Engineer: The target is the murein hydrolase activator EnvC from Acetobacteraceae: MAGRVVSQFGADGTTGQTWSTPPGARVVSPCSGQVAFADTFRSYGLLLIMDCGDGYHVVLSGLDRLDAGVGQKVSAGEAVGQMGRPSSGRPSLYVELRRRGRAVDPRPWLAGNGRTG

The starting design is a 68-residue minibinder: MPEIIIAESKKELIERLKDILKENKNIDIEIEPVENYDKDGNLFTKGYIVIDKKTKKPIALIVYVVEQ

Predicted structure:
Amino acid sequence: MAGRVVSQFGADGTTGQTWSTPPGARVVSPCSGQVAFADTFRSYGLLLIMDCGDGYHVVLSGLDRLDAGVGQKVSAGEAVGQMGRPSSGRPSLYVELRRRGRAVDPRPWLAGNGRTG
Amino acid sequence: MPEIIIAESKKELIERLKDILKENKNIDIEIEPVENYDKDGNLFTKGYIVIDKKTKKPIALIVYVVEQ
Repeated sequence: MAGRVVSQFGADGTTGQTWSTPPGARVVSPCSGQVAFADTFRSYGLLLIMDCGDGYHVVLSGLDRLDAGVGQKVSAGEAVGQMGRPSSGRPSLYVELRRRGRAVDPRPWLAGNGRTG
Repeated sequence: MPEIIIAESKKELIERLKDILKENKNIDIEIEPVENYDKDGNLFTKGYIVIDKKTKKPIALIVYVVEQ
């Protein structure tokens, strides 16, 4: 993912990461899996949930455009959407990893398991 | 960030929705259904978005994948 983490998992009780990305940045799937949810999410922009297998789900929030639809199987690294171009500042992408219904630190998973697909 | 819950069944979805409502008794709550359809028009995922009526901000999204 292009961008910089500006809020880390566990900071102030948060259950995911917030990334500051370039405007229009391409959002890619962190896993080989299937889109389980893809819709608007009020003021949080577009929300995408990936079923990554083995009880893992990835929540991506804050997209401006979705390029993958519900039920679609995608490969790790495949583009699934795009960030917006706000009139001021940089867009924010929220990333949350869940394992069997609980939010977990995504860093070990992204370093190792996100590649296995 | 609102709570995102991926339930394994409709039963679990209802149980988790009740938990959210109990945890937020002091807030005026609006609940809207959500449904996602795949490219063939089949219902794939359904559930509810739970909204703070006063702020219009979501509190939670609770969904499950419908058995195919």

How does it sit?

Analyst: Binder M1, P2, I4 and I6 lie along target Y94, Y44, F41, V59, I49 and H57, with I4 making a backbone hydrogen bond to target R98. Other binder strands cover target F37 and V70. All structures and binding outcomes here are computed, not measured.

Engineer: Binder I6 rests against target I49 and H57. What does I6P do?

Analyst: It scores above the start and becomes the template. Proline touches target H57 and R98, binder E3 gains a salt bridge to R98, and binder I4 reaches target L47 and I49. The rigid ring may settle this strand.

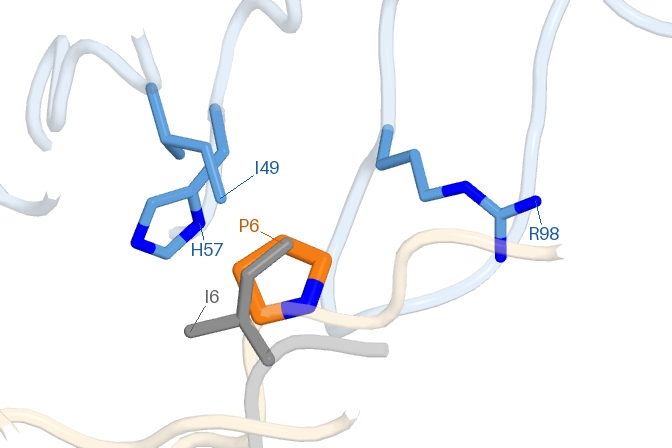
I6P beside target I49, H57 and R98, with the old side chain gray, the new one orange and target residues blue. Dashes in these pictures mark polar contacts in a single prediction; a bond that most other predictions lack is treated as absent in the text.

Engineer: What about I4H, E8D and I49L? Binder I4 contacts target F41, L47, I49 and V59, E8 grazes target G55, H57 and R100, and binder I49 meets target F41 and R42.

Analyst: Predicted binding is much weaker. Histidine loses target F41 and I49, and leucine only brushes target R42. A polar ring probably suits this greasy patch poorly, though the mutations aren't separated.

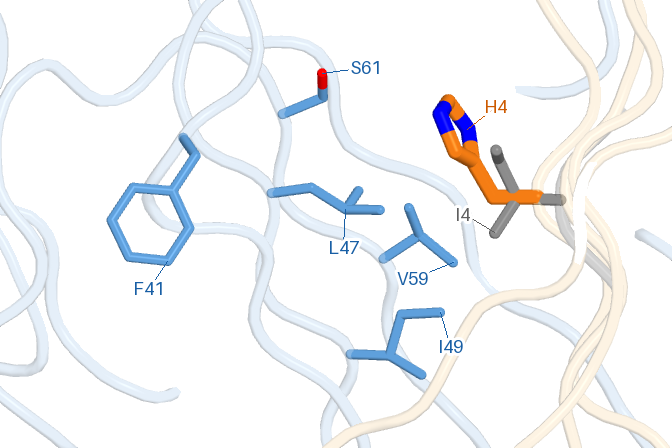
I4H among target F41, L47, I49, V59 and S61.

Engineer: And M1L, E32K and N36K? Methionine touches target Y44 and Y94, glutamate pairs with target R42, and asparagine contacts target F37, V70 and the A38 backbone.

Analyst: This set is expected to enhance affinity and joins the template. Leucine adds target F41 and S61, while binder K36 forms a salt bridge with target D39. Those gains may outweigh the lost pairing with target R42.

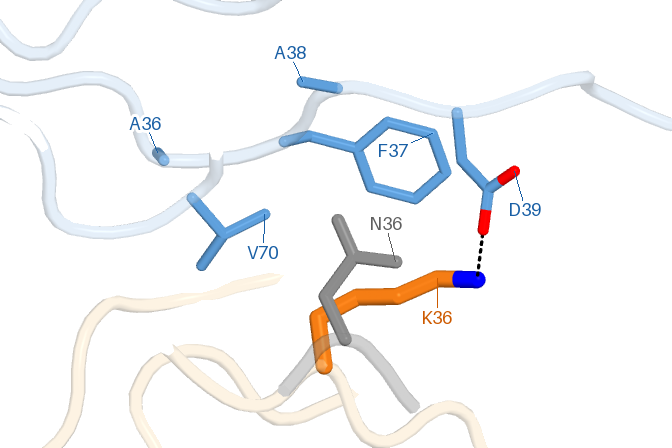
N36K with target A36, F37, A38, D39 and V70.

Engineer: How do P2G, F44L and T45V fare? Proline lies on target F41 and Y44, phenylalanine on target Q34, V70 and G71, and threonine hydrogen-bonds to the target A36 backbone.

Analyst: The variant scores far below the template and cannot be placed reliably. Removing two rings and a hydroxyl plausibly costs several anchors at once.

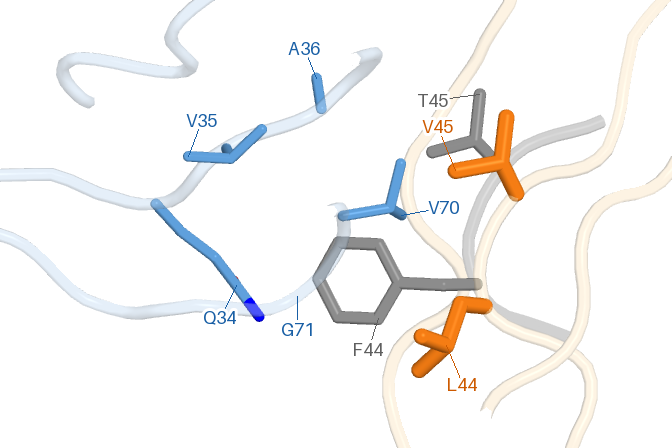
F44L and T45V with target Q34, V35, A36, V70 and G71.

Engineer: Take V34I, L61G and V65G. Binder V34 skims target F37, L61 covers target F37 and F41, and V65 meets target A36.

Analyst: They are expected to reduce affinity sharply, and no dependable pose emerges. The glycines probably remove hydrophobic packing and loosen their strand.

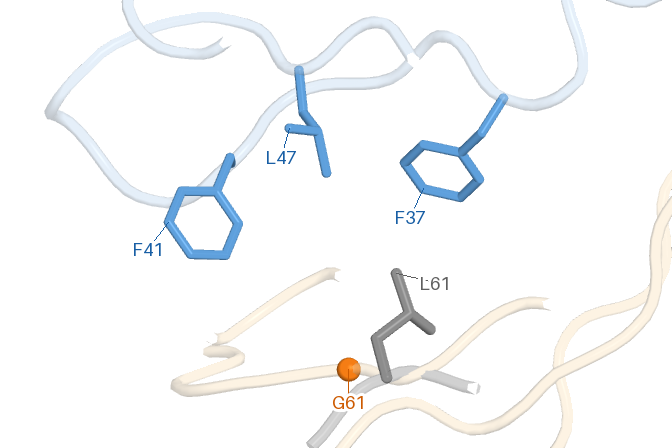
L61G near target F37, F41 and L47.

Engineer: What of E12R, Y37R and F44Y? Glutamate brushes target R100 and G101, tyrosine brushes target V70, and phenylalanine sits on target Q34, V70 and G71.

Analyst: Predicted binding is far weaker, and the binder shifts. Neither arginine holds a contact, and binder Y44 merely grazes target D39. Its hydroxyl may fit the old site poorly, but the arginines could contribute.

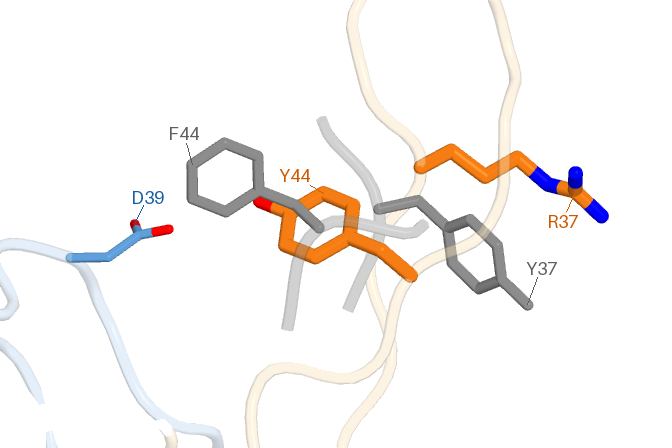
F44Y and Y37R near target D39, with the old binder laid onto the new pose.

Engineer: Consider L1M, E3D and P6A. Leucine contacts target F41, Y44, S61 and Y94, glutamate pairs with target R98, and proline touches target H57 and R98.

Analyst: Together they score far below the template. Methionine loses target F41 and S61, alanine keeps only target H57, and the salt bridge disappears, perhaps because aspartate is too short.

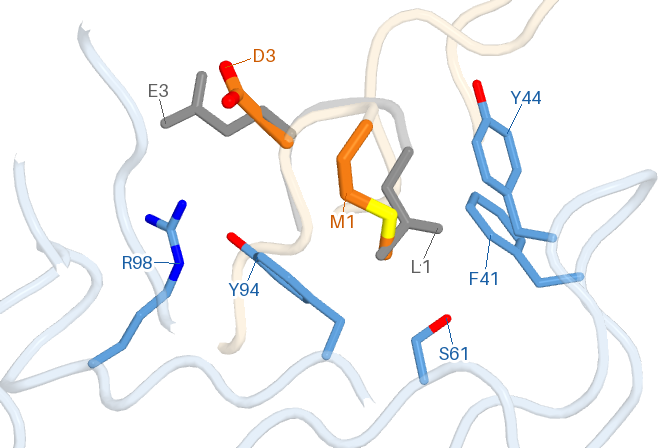
L1M and E3D with target F41, Y44, S61, Y94 and R98.

Engineer: And I4V, E12D and V65L? Isoleucine now touches target F41, I49 and V59, glutamate skims target R100 and G101, and valine meets target A36.

Analyst: Predicted binding is weaker. Binder V4 keeps those partners and L65 adds target D51, but binder L1 loses target S61 and binder E8 loses target G55. These indirect losses may matter, since the local contacts explain little.

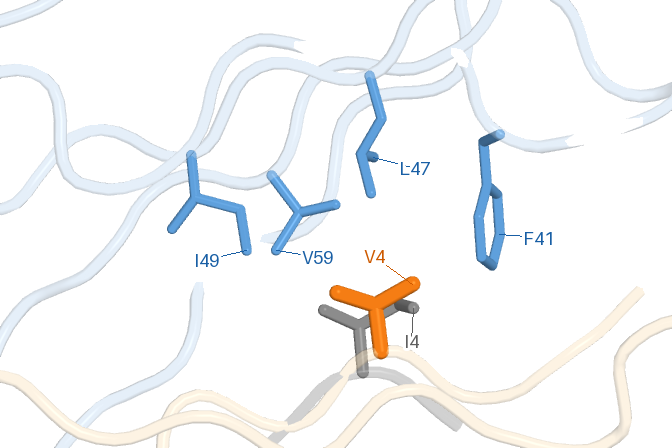
I4V among target F41, L47, I49 and V59.

Engineer: What happens with L1F, I4F and E8K? Binder L1 and I4 share target F41, while E8 bonds to the target G55 backbone and pairs with target R100.

Analyst: The combination is expected to reduce affinity greatly. Neither phenylalanine contacts target F41, binder F4 also loses target I49, and lysine faces the positive target R100. Poor ring fit and repulsion are both plausible.

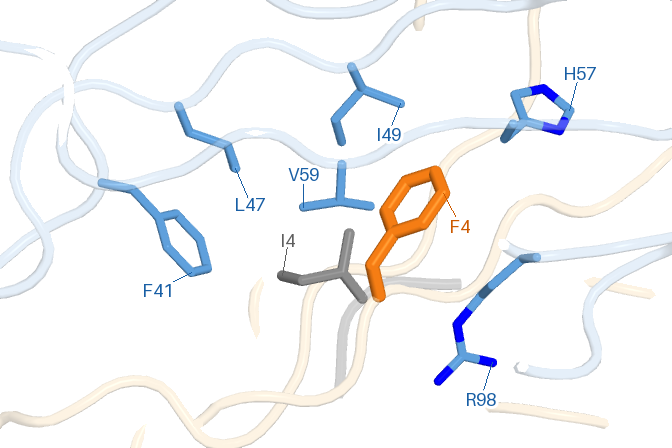
I4F with target F41, L47, I49, H57, V59 and R98.

Engineer: How about P2Q, T45V and V65F? Proline rests on target F41 and Y44, and the other two contact target A36.

Analyst: This variant scores far below the template, with no trustworthy placement. Valine cannot supply threonine's hydrogen bond, and phenylalanine may crowd the site, but neither effect is isolated.

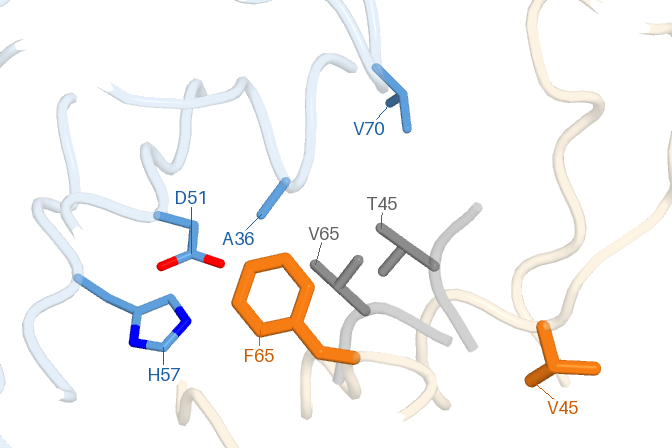
V65F and T45V near target A36, D51, H57 and V70.

Engineer: What about R16F, D19E and V63I? Arginine sits near the like-charged target R102, aspartate grazes that same residue, and valine skims target I49.

Analyst: Predicted binding is stronger, making this the template. Binder F16 lies against target G101 and R102, E19 forms a salt bridge with target R102, and I63 reaches target F37. Exchanging repulsion for packing and charge pairing probably helps, although credit belongs to the set.

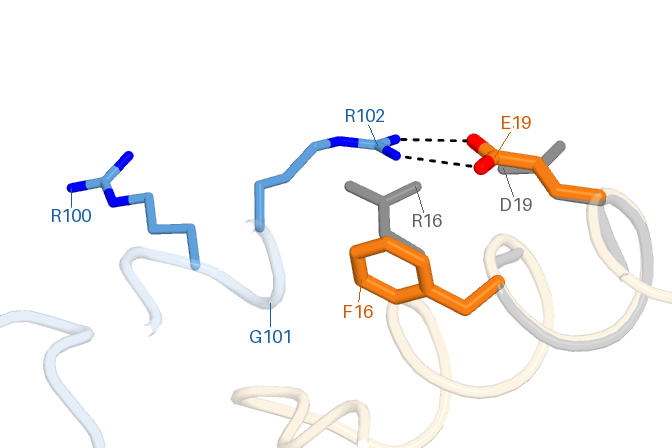
R16F and D19E with target R100, G101 and R102.

Engineer: And L1M, E19K and T45L? Leucine touches target F41, Y44, S61 and Y94, glutamate pairs with target R102, and threonine bonds to target A36.

Analyst: The result scores far below the template, and its pose is uncertain. Lysine would likely repel target R102, and leucine lacks threonine's hydroxyl.

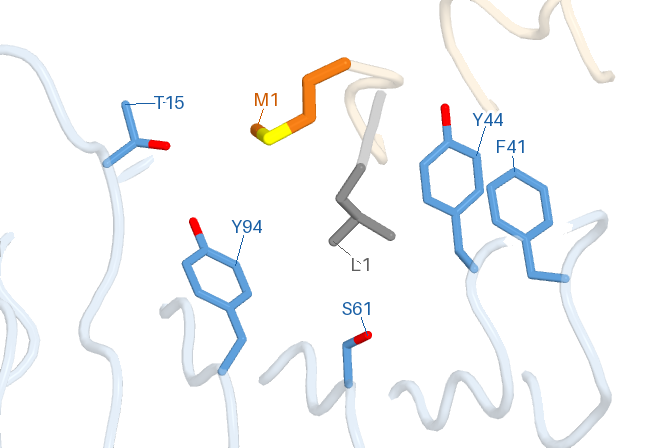
L1M with target T15, F41, Y44, S61 and Y94, the variant laid onto the earlier design's pose.

Engineer: Take E12L, F16K and D38N. Glutamate brushes target R100, phenylalanine covers target G101 and R102, and aspartate grazes target V70 and G71.

Analyst: These are expected to reduce affinity. Binder L12 and K16 make no lasting contact, and binder E19 loses its salt bridge. Restoring a positive charge near target R102 may push the helix away.

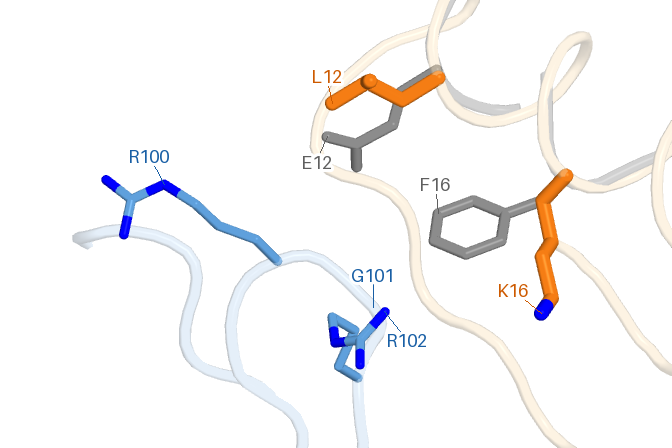
F16K and E12L beside target R100, G101 and R102.

Engineer: What do L1M, F16I and K39D do? Leucine contacts target F41, Y44, S61 and Y94, phenylalanine meets target G101 and R102, and lysine skims target V70.

Analyst: Predicted binding is much weaker. Methionine loses target F41 and Y94, isoleucine finds no steady partner, and binder E19 parts from target R102. Side-chain shape seems to matter beyond hydrophobicity.

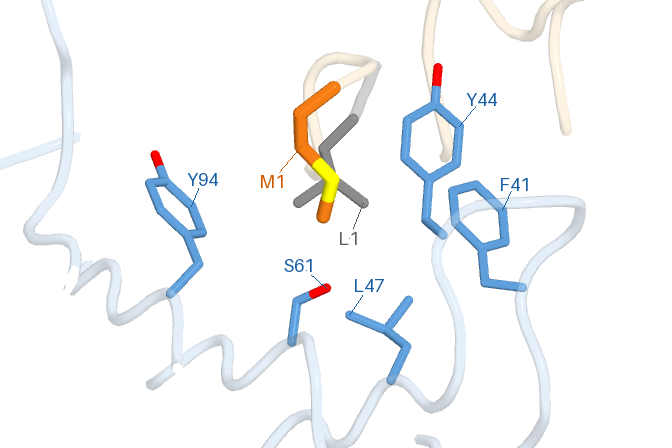
L1M among target F41, Y44, L47, S61 and Y94.

Engineer: Consider E3W, E8F and D38E. Binder E3 pairs with target R98, E8 engages target G55 and R100, and D38 brushes target V70 and G71.

Analyst: That variant scores far below the template and has no reliable pose. Losing both glutamate-arginine pairs is a likely cause.

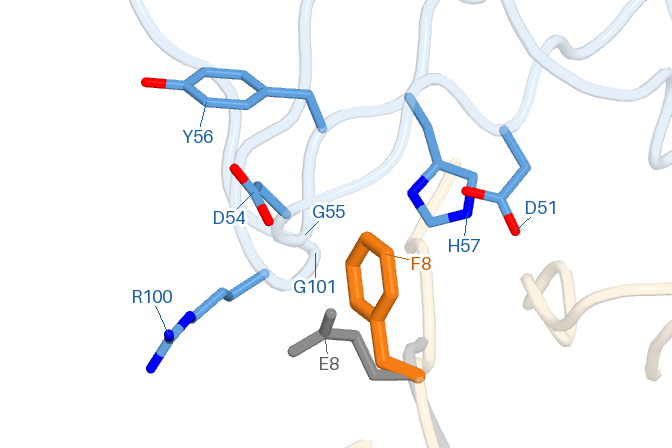
E8F with target D51, D54, G55, Y56, H57, R100 and G101, the variant laid onto the earlier design's pose.

Engineer: And F44L alone, replacing the ring against target Q34, V70 and G71?

Analyst: It is expected to reduce affinity severely, leaving no convincing placement. This mutation is isolated, and it suggests that leucine cannot replace the broad, flat ring over this patch.

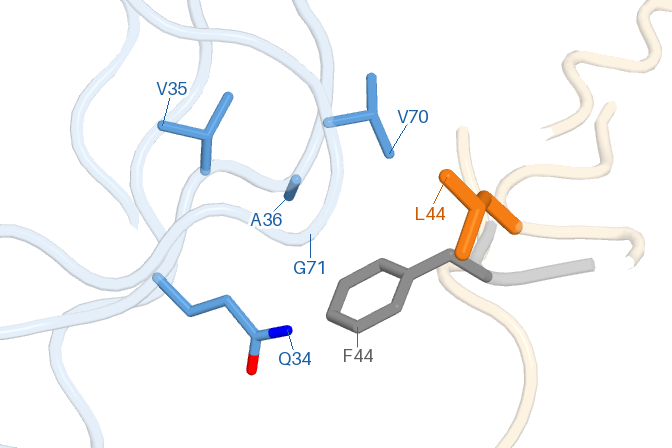
F44L beside target Q34, V35, A36, V70 and G71.

Engineer: How do E3D, I5Q and L61W fare? Glutamate pairs with target R98, isoleucine touches target G101, and leucine covers target F37 and F41.

Analyst: Predicted binding is far weaker, with the pose unresolved. Aspartate may fall short of its partner, and tryptophan may be too bulky.

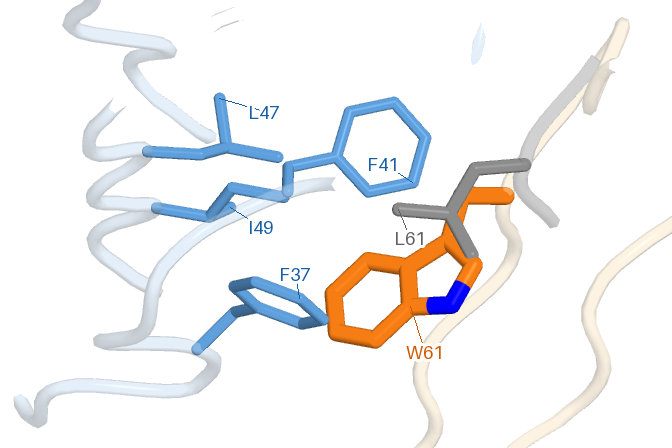
L61W with target F37, F41, L47 and I49, the variant laid onto the earlier design's pose.

Engineer: Which design comes out best?

Analyst: The one carrying M1L, I6P, R16F, D19E, E32K, N36K and V63I, which scores far above the start and has a confidently predicted interface: LPEIIPAESKKELIEFLKEILKENKNIDIEIKPVEKYDKDGNLFTKGYIVIDKKTKKPIALIIYVVEQ

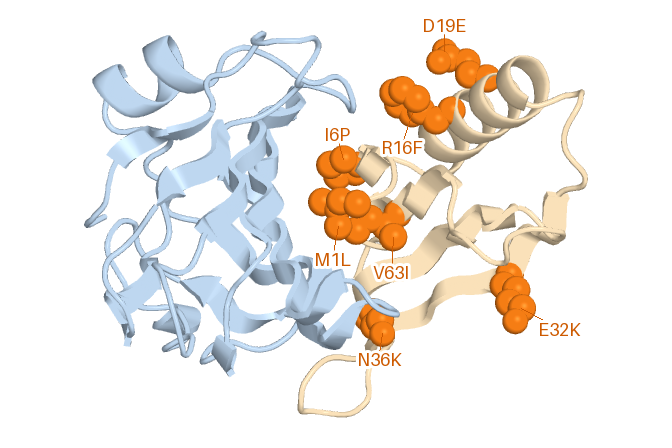
The whole final complex, with the target pale blue, the binder pale orange and side chains that differ from the start as orange spheres.

Engineer: So what does this target want from a binder?

Analyst: The predictions favor closely fitted hydrophobic contacts. The clearest case is binder F44 over target Q34, V70 and G71. Binder P6, also tested alone, is favored beside target H57 and R98. Grouped mutations suggest binder L1 and P2 against target F41 and Y44, I4 on target I49 and V59, L61 and I63 over target F37, and F16 against target G101 and R102.

Around these, the predictions favor glutamates at binder positions 3, 8 and 19 for target R98, R100 and R102, lysine at 36 for target D39, and threonine at 45 for the target A36 backbone. They argue against positive charges facing those arginines, a shorter acid at binder position 3, methionine at 1, rings at 4, leucine at 44, and glycine or tryptophan at 61.